Q: What surface of the target does the binder cover?

A: It covers a stretch of helices, strands and loops, partly hydrophobic and partly acidic, on a polymerase nucleotidyl transferase domain-containing protein from Synechocystis. All structures and binding outcomes here are computed predictions, not measurements.

Q: The sequence of the target, which may be one domain of that protein, is: MATSNLFSQFTLADTLTKLRADLEKRYGDRLAKVILFGSQARGEAESTSDVDILVVLKGKVDPVAEINANSNWLSDFCLETEQLVNCLYLSDTDFAHEDTALLKNIRREGILL

The starting 63-residue minibinder is: SEEEERRAIIIRLIEQAARRLIEIMEEYFPNPDLSEDDIELALQFLIAILVLYPNYTRRLRRL

The predicted pose of the binder on its target:
Amino acid sequence: MATSNLFSQFTLADTLTKLRADLEKRYGDRLAKVILFGSQARGEAESTSDVDILVVLKGKVDPVAEINANSNWLSDFCLETEQLVNCLYLSDTDFAHEDTALLKNIRREGILL
Amino acid sequence: SEEEERRAIIIRLIEQAARRLIEIMEEYFPNPDLSEDDIELALQFLIAILVLYPNYTRRLRRL
Repeated sequence: MATSNLFSQFTLADTLTKLRADLEKRYGDRLAKVILFGSQARGEAESTSDVDILVVLKGKVDPVAEINANSNWLSDFCLETEQLVNCLYLSDTDFAHEDTALLKNIRREGILL
Repeated sequence: SEEEERRAIIIRLIEQAARRLIEIMEEYFPNPDLSEDDIELALQFLIAILVLYPNYTRRLRRL
């Protein structure tokens, strides 16, 4: 309870479990990895911290198109769980090979869901 | 009431998203050494948060 919003219907663990399940339904076999990163993954989260998620997909990915395609679902998800969840999308090839500061942090600190 | 609770949740989510936009700007744009790929990921982050506002604003008007 100390890390939960008083009005939350979900704990962080419940939120992550439901998120993984919903993503499996949406993407099926295309879903390669779901990675928690940011302050929640580092154990530095405050009670109001966002939940930052990297969604790694097989095949070609247009990240902005995926964000837009999922926006209504994710908005409903956040309202239902009372958590602000941010999802970024990337191909498995780009995740494996891109040398960005954020991806280095995710590879170092991320928690595979 | 249930309607008042839902309104409060939506308002809090909007406030969290606004704070997150500021955090992303501070984290990714204060340093000119960021690569173009770093900037693209930061922009993706901003876009992911920004698409939430119309959805939540509509929900508030409905309440």

How do they meet?

A: The binder's first helix runs past target Leu79, Glu82 and Leu84 to Asp50 and Asp52. Its second reaches from target Leu102 across Leu88 and Ile67 to Ser75. Mutations are always in the binder, and each variant is compared with the parent, the best design so far.

Q: Are Gln16 to Tyr and Tyr28 to Gly together predicted to weaken or strengthen binding?

A: They are predicted to weaken it greatly, and the variant cannot be placed reliably. In the parent, Gln16 hydrogen-bonds to the backbone of target Thr48 and rests on Leu84, while Tyr28 only grazes target Leu102. A ring at 16 may fit poorly and glycine may loosen the helix, but the effects cannot be separated.

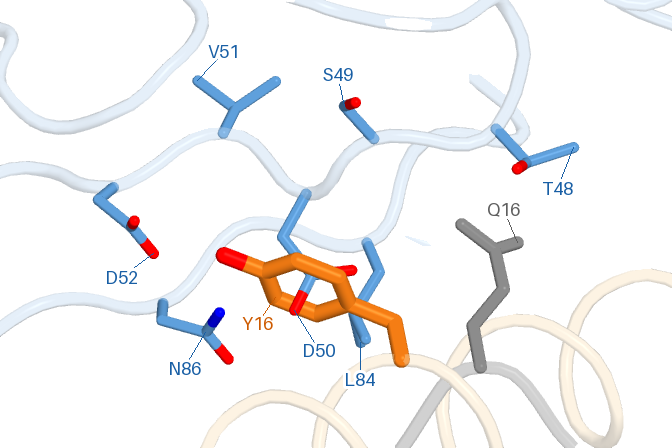
Gln16 to Tyr on the parent's pose near target Thr48 and Leu84, with the old side chain gray, the new orange and target residues blue. Dashes in these pictures mark polar contacts in a single prediction; a bond that most other predictions lack is treated as absent in the text.

Q: Is the interaction likely to be reinforced by Ile9 to Arg?

A: No, it is likely undermined. Ile9 lies against target Glu82, yet arginine finds no lasting partner, even in that acid. Binder Arg12 and Leu13 also lose contacts, although Tyr56 gains target Cys78 and Leu84. The position seems to need nonpolar packing more than charge.

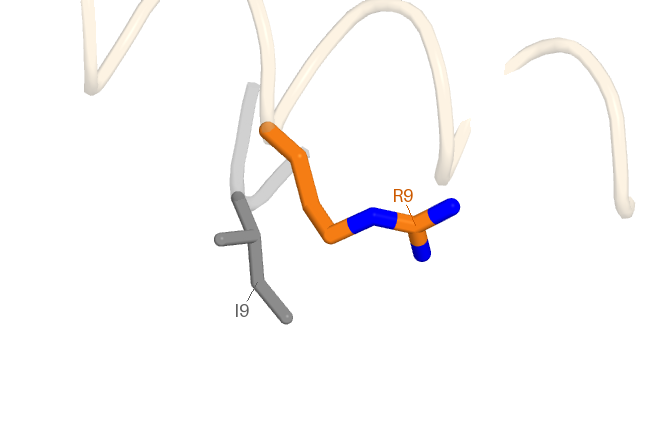
Ile9 to Arg, with the parent laid onto the variant's pose.

Q: Is complex formation favoured or disfavoured by Arg12 to Asn with Leu13 to Tyr?

A: Disfavoured, in the prediction. Arg12 hydrogen-bonds to the backbone of target Glu82, and Leu13 nestles among target Cys78, Leu79 and Leu84. Neither replacement holds a contact, and binder Ile9, Ile10 and Gln16 lose contacts too. Tyrosine may be too bulky for that patch, though the shorter asparagine could contribute.

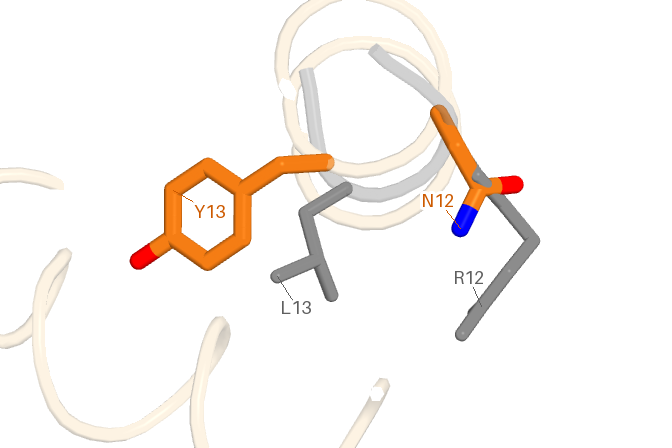
Arg12 to Asn and Leu13 to Tyr, with the parent laid onto the variant's pose.

Q: Would you expect Ile10 to Leu with Leu13 to Val to destabilise the complex?

A: No, its stability likely stays about the same. Both positions let go of the target, including Leu79, which they share in the parent, and neighbouring first-helix contacts disappear. Binder Tyr28 picks up target Asn105, and Tyr56 picks up Leu84. The contacts do not explain why so much loss costs so little.

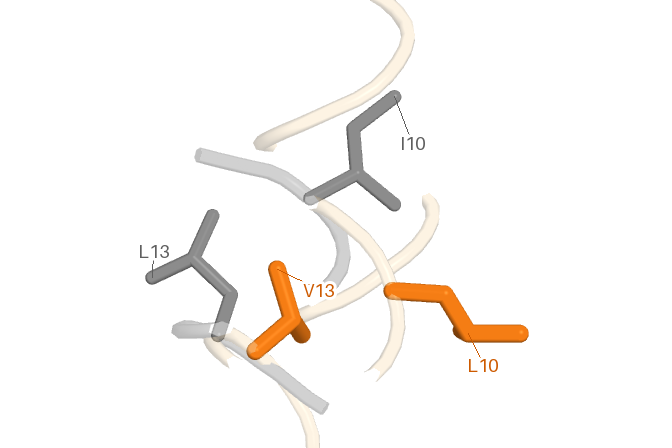
Ile10 to Leu and Leu13 to Val, with the parent laid onto the variant's pose.

Q: Does Glu5 to Arg weaken or strengthen predicted binding?

A: It strengthens predicted binding, and this variant becomes the parent. Glu5, early in the first helix, has no stable contact, whereas arginine forms a salt bridge with target Glu82. Binder Leu52 also gains target Ser71. Replacing a like charge with an opposite one plausibly secures this end of the helix.

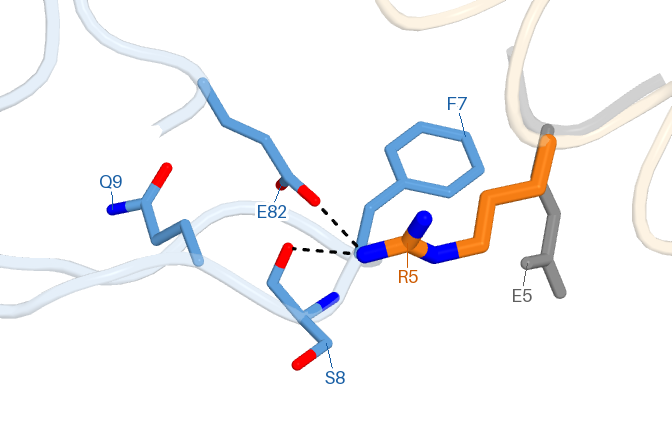
Glu5 to Arg near target Gln9 and Glu82.

Q: Is the interaction likely to be reinforced by Glu40 to Arg?

A: No, it is likely left as is, so Glu40 stays. Neither side chain at this second-helix position engages the target. The same charge reversal apparently achieves little without a partner in reach.

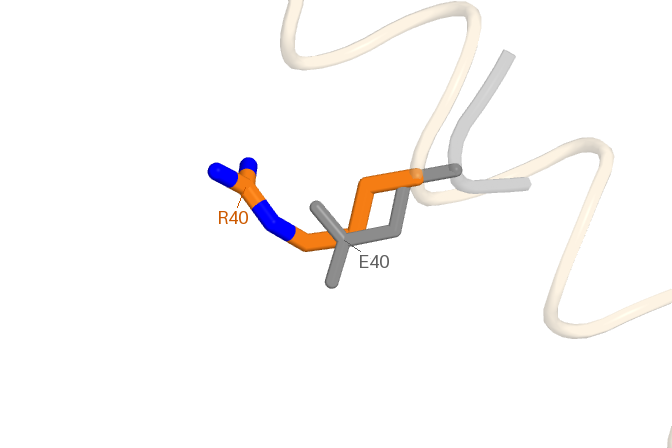
Glu40 to Arg, with no target residue close enough to draw.

Q: Is complex formation favoured or disfavoured by Ile10 to Leu alone?

A: Neither; predicted formation is essentially unaffected, and Ile10 stays. Leucine leans on target Leu79 as isoleucine does, while binder Leu13 slips off target Gln83. Either hydrophobic isomer seems to serve.

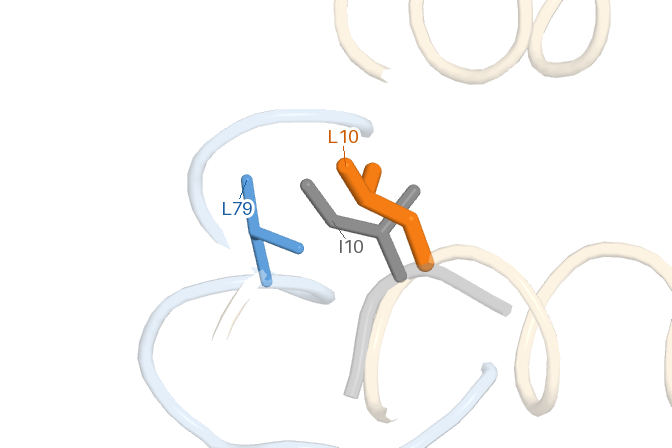
Ile10 to Leu beside target Leu79.

Q: Would you expect Ile10 to Val with Arg20 to Asp to destabilise the complex?

A: Yes, it is likely destabilised severely, with no trustworthy binding arrangement. In the parent, Ile10 touches target Leu79, and Arg20 forms salt bridges with target Asp50 and Asp52. Aspartate would face two like charges, making repulsion the likelier cause, though valine's share is unknown.

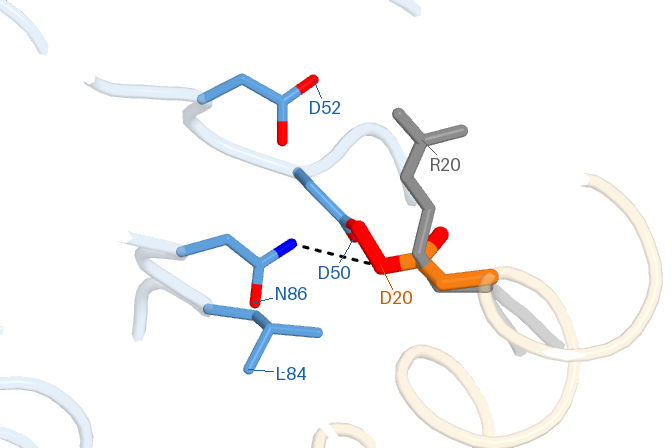
Arg20 to Asp near target Asp50 and Asp52.

Q: Does Ile9 to Tyr weaken or strengthen predicted binding?

A: It weakens predicted binding sharply. Isoleucine sits against target Glu82, but with tyrosine the binder's position becomes uncertain. Taken with the arginine variant, this suggests that position 9 suits a compact aliphatic side chain better than a larger one with a polar tip.

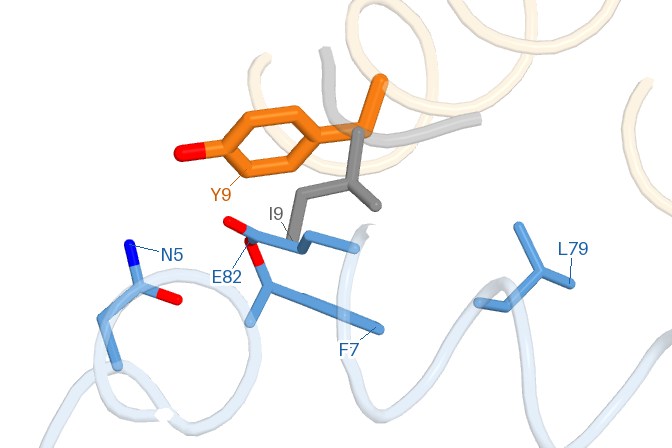
Ile9 to Tyr near target Phe7, Leu79 and Glu82.

Q: Is the interaction likely to be reinforced by Arg12 to Gln with Ala17 to Leu?

A: No, it is likely left much as is, and neither is kept. Glutamine drops the hydrogen bond to the backbone of target Glu82, while leucine settles against target Leu84, which alanine only brushes. Binder Tyr56 gains a hydrogen bond to the backbone of target Ser75, and a few packing contacts go. Gains and losses may cancel.

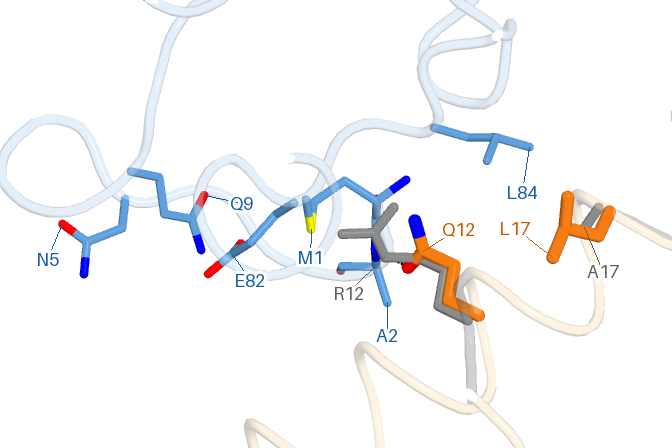
Arg12 to Gln and Ala17 to Leu near target Glu82 and Leu84.

Q: Is complex formation favoured or disfavoured by Leu13 to His with Ile47 to Phe?

A: It is predicted to be disfavoured. Histidine keeps target Cys78 and Leu84 but trades Leu79 and Gln83 for Glu82, and binder Arg12 loses its hydrogen bond. On the second helix, phenylalanine extends from target Val64 to Ile67 and Asn68. A polar ring at 13 may suit the hydrophobic patch poorly, as with tyrosine, but neither substitution appears alone.

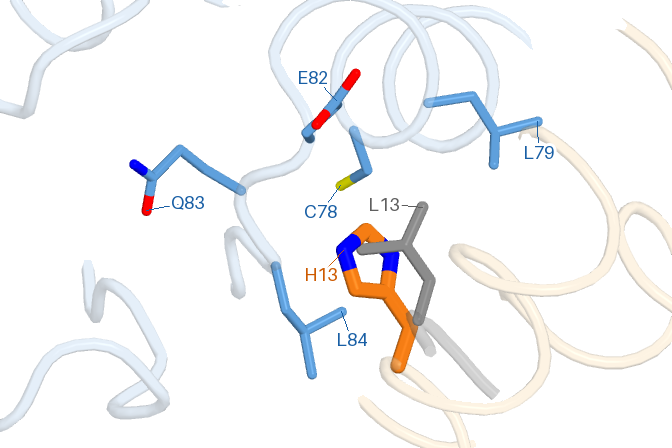
Leu13 to His among target Cys78, Leu79, Glu82 and Leu84.

Q: Would you expect Arg59 to Met to destabilise the complex?

A: No, it is likely stabilised, and this variant becomes the parent. Arg59, late in the second helix, forms a salt bridge with target Asp76 and touches Leu79. Methionine gives up both and lies against target Ser75, while Leu79 exchanges binder Leu13 for Ile9. The contacts do not clearly explain the gain; perhaps an uncharged residue sits more easily here, and an exposed salt bridge is worth little.

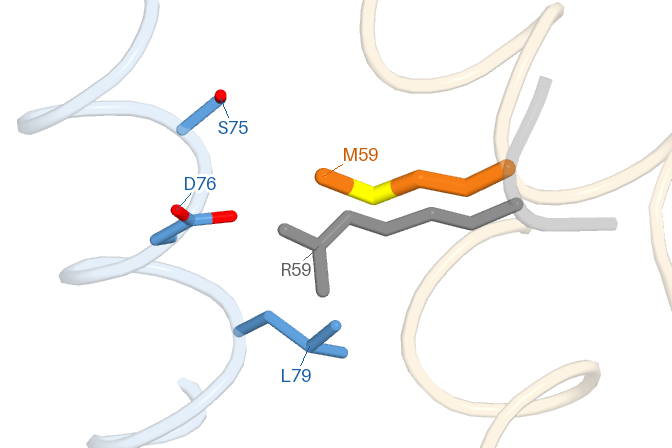
Arg59 to Met near target Ser75, Asp76 and Leu79.

Q: Does Ile47 to Leu weaken or strengthen predicted binding?

A: Neither; the prediction is steady, and Ile47 stays. Leucine keeps target Val64 and adds Ile67, and binder Arg12 gains a salt bridge with target Glu82. Extra contacts evidently need not make a better design.

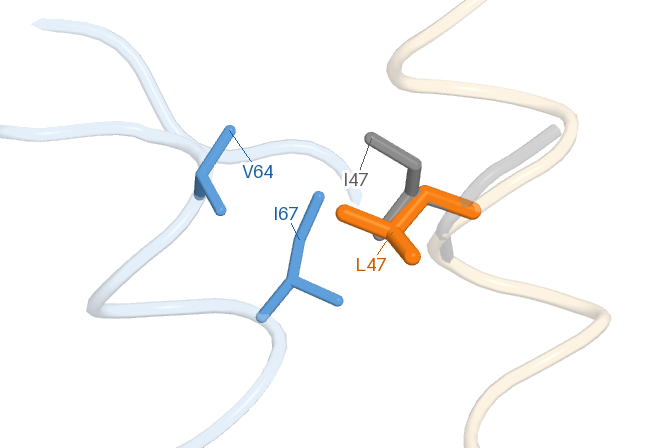
Ile47 to Leu beside target Val64 and Ile67.

Q: Is the interaction likely to be reinforced by Ile49 to Thr?

A: No, it is likely undermined. Ile49 rests against target Asn86 from the second helix. Threonine hydrogen-bonds to that residue instead, and binder Leu52 loses target Ser71. The new bond may not repay the loss of hydrophobic bulk.

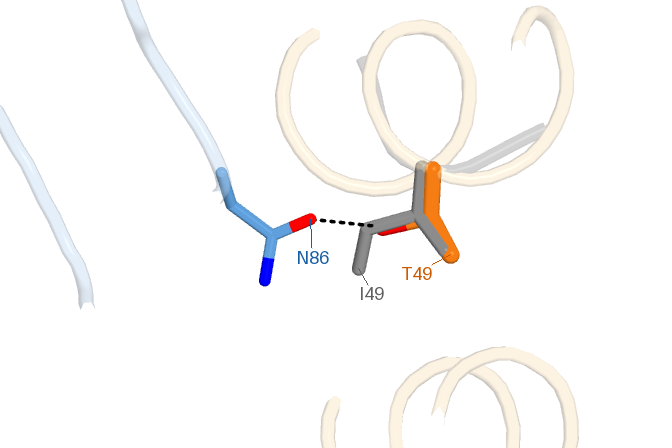
Ile49 to Thr beside target Asn86.

Q: Is complex formation favoured or disfavoured by Phe45 to Leu?

A: Neither; predicted formation hardly changes, and Phe45 stays. Its ring spans target Phe37, Asp52 and Leu88, whereas leucine reaches only Leu88. Hydrophobic contact there may be enough without an aromatic ring.

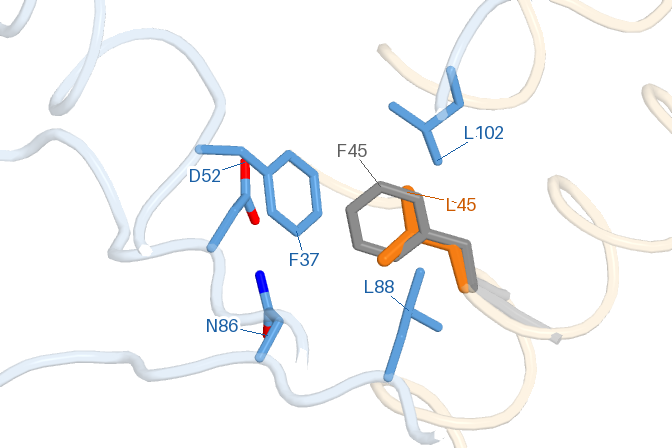
Phe45 to Leu near target Phe37, Asp52 and Leu88.

Q: Would you expect Arg20 to Lys with Met59 to Ala to destabilise the complex?

A: No, it is likely stabilised, and both are kept. Lysine preserves the salt bridges with target Asp50 and Asp52, while alanine touches target Leu79 in place of methionine's Ser75. Binder Arg6 gains a hydrogen bond to the backbone of Leu79, and binder Arg5 and Ile9 reach target Gln9 and Leu6 respectively, though a few other contacts lapse. The helices may seat slightly differently, but neither mutation can be credited alone.

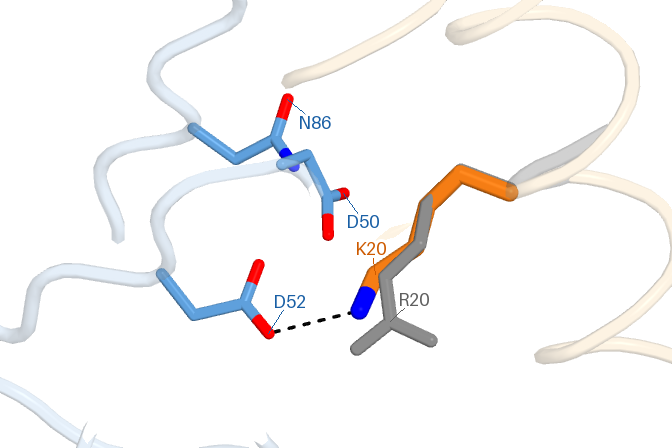
Arg20 to Lys near target Asp50 and Asp52.

Q: Which design is best overall?

A: That variant, which carries Glu5 to Arg, Arg20 to Lys and Arg59 to Ala relative to the start. It is predicted to bind far better than the starting design, with a confidently modelled interface.

Its sequence is: SEEERRRAIIIRLIEQAARKLIEIMEEYFPNPDLSEDDIELALQFLIAILVLYPNYTRALRRL

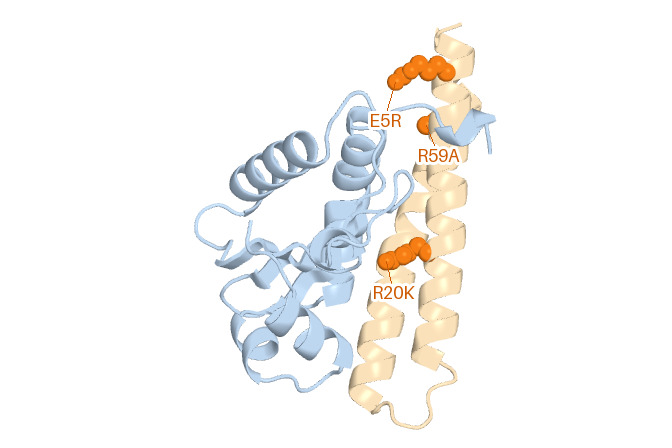
The final complex, with the target pale blue, the binder pale orange and side chains that differ from the start as orange spheres.

Q: What does this target want from a binder?

A: The predictions favour positive charge at binder position 5, facing target Glu82, and at 20, facing Asp50 and Asp52. Between them they favour aliphatic side chains: isoleucine at 9, with isoleucine or leucine at 10 and leucine at 13 around target Leu79 and Leu84.

On the second helix, they favour isoleucine over threonine at 49 and an uncharged residue at 59, while accepting phenylalanine or leucine at 45 and isoleucine or leucine at 47. Binder Leu41, Ala48, Val51, Leu52 and Tyr56 supply further packing, and Asp38 and Asn55 supply hydrogen bonds, though none of these is varied.

The predictions argue against arginine or tyrosine at 9. Less certainly, because these mutations come in pairs, they argue against polar rings at 13, aspartate at 20, and tyrosine at 16 combined with glycine at 28.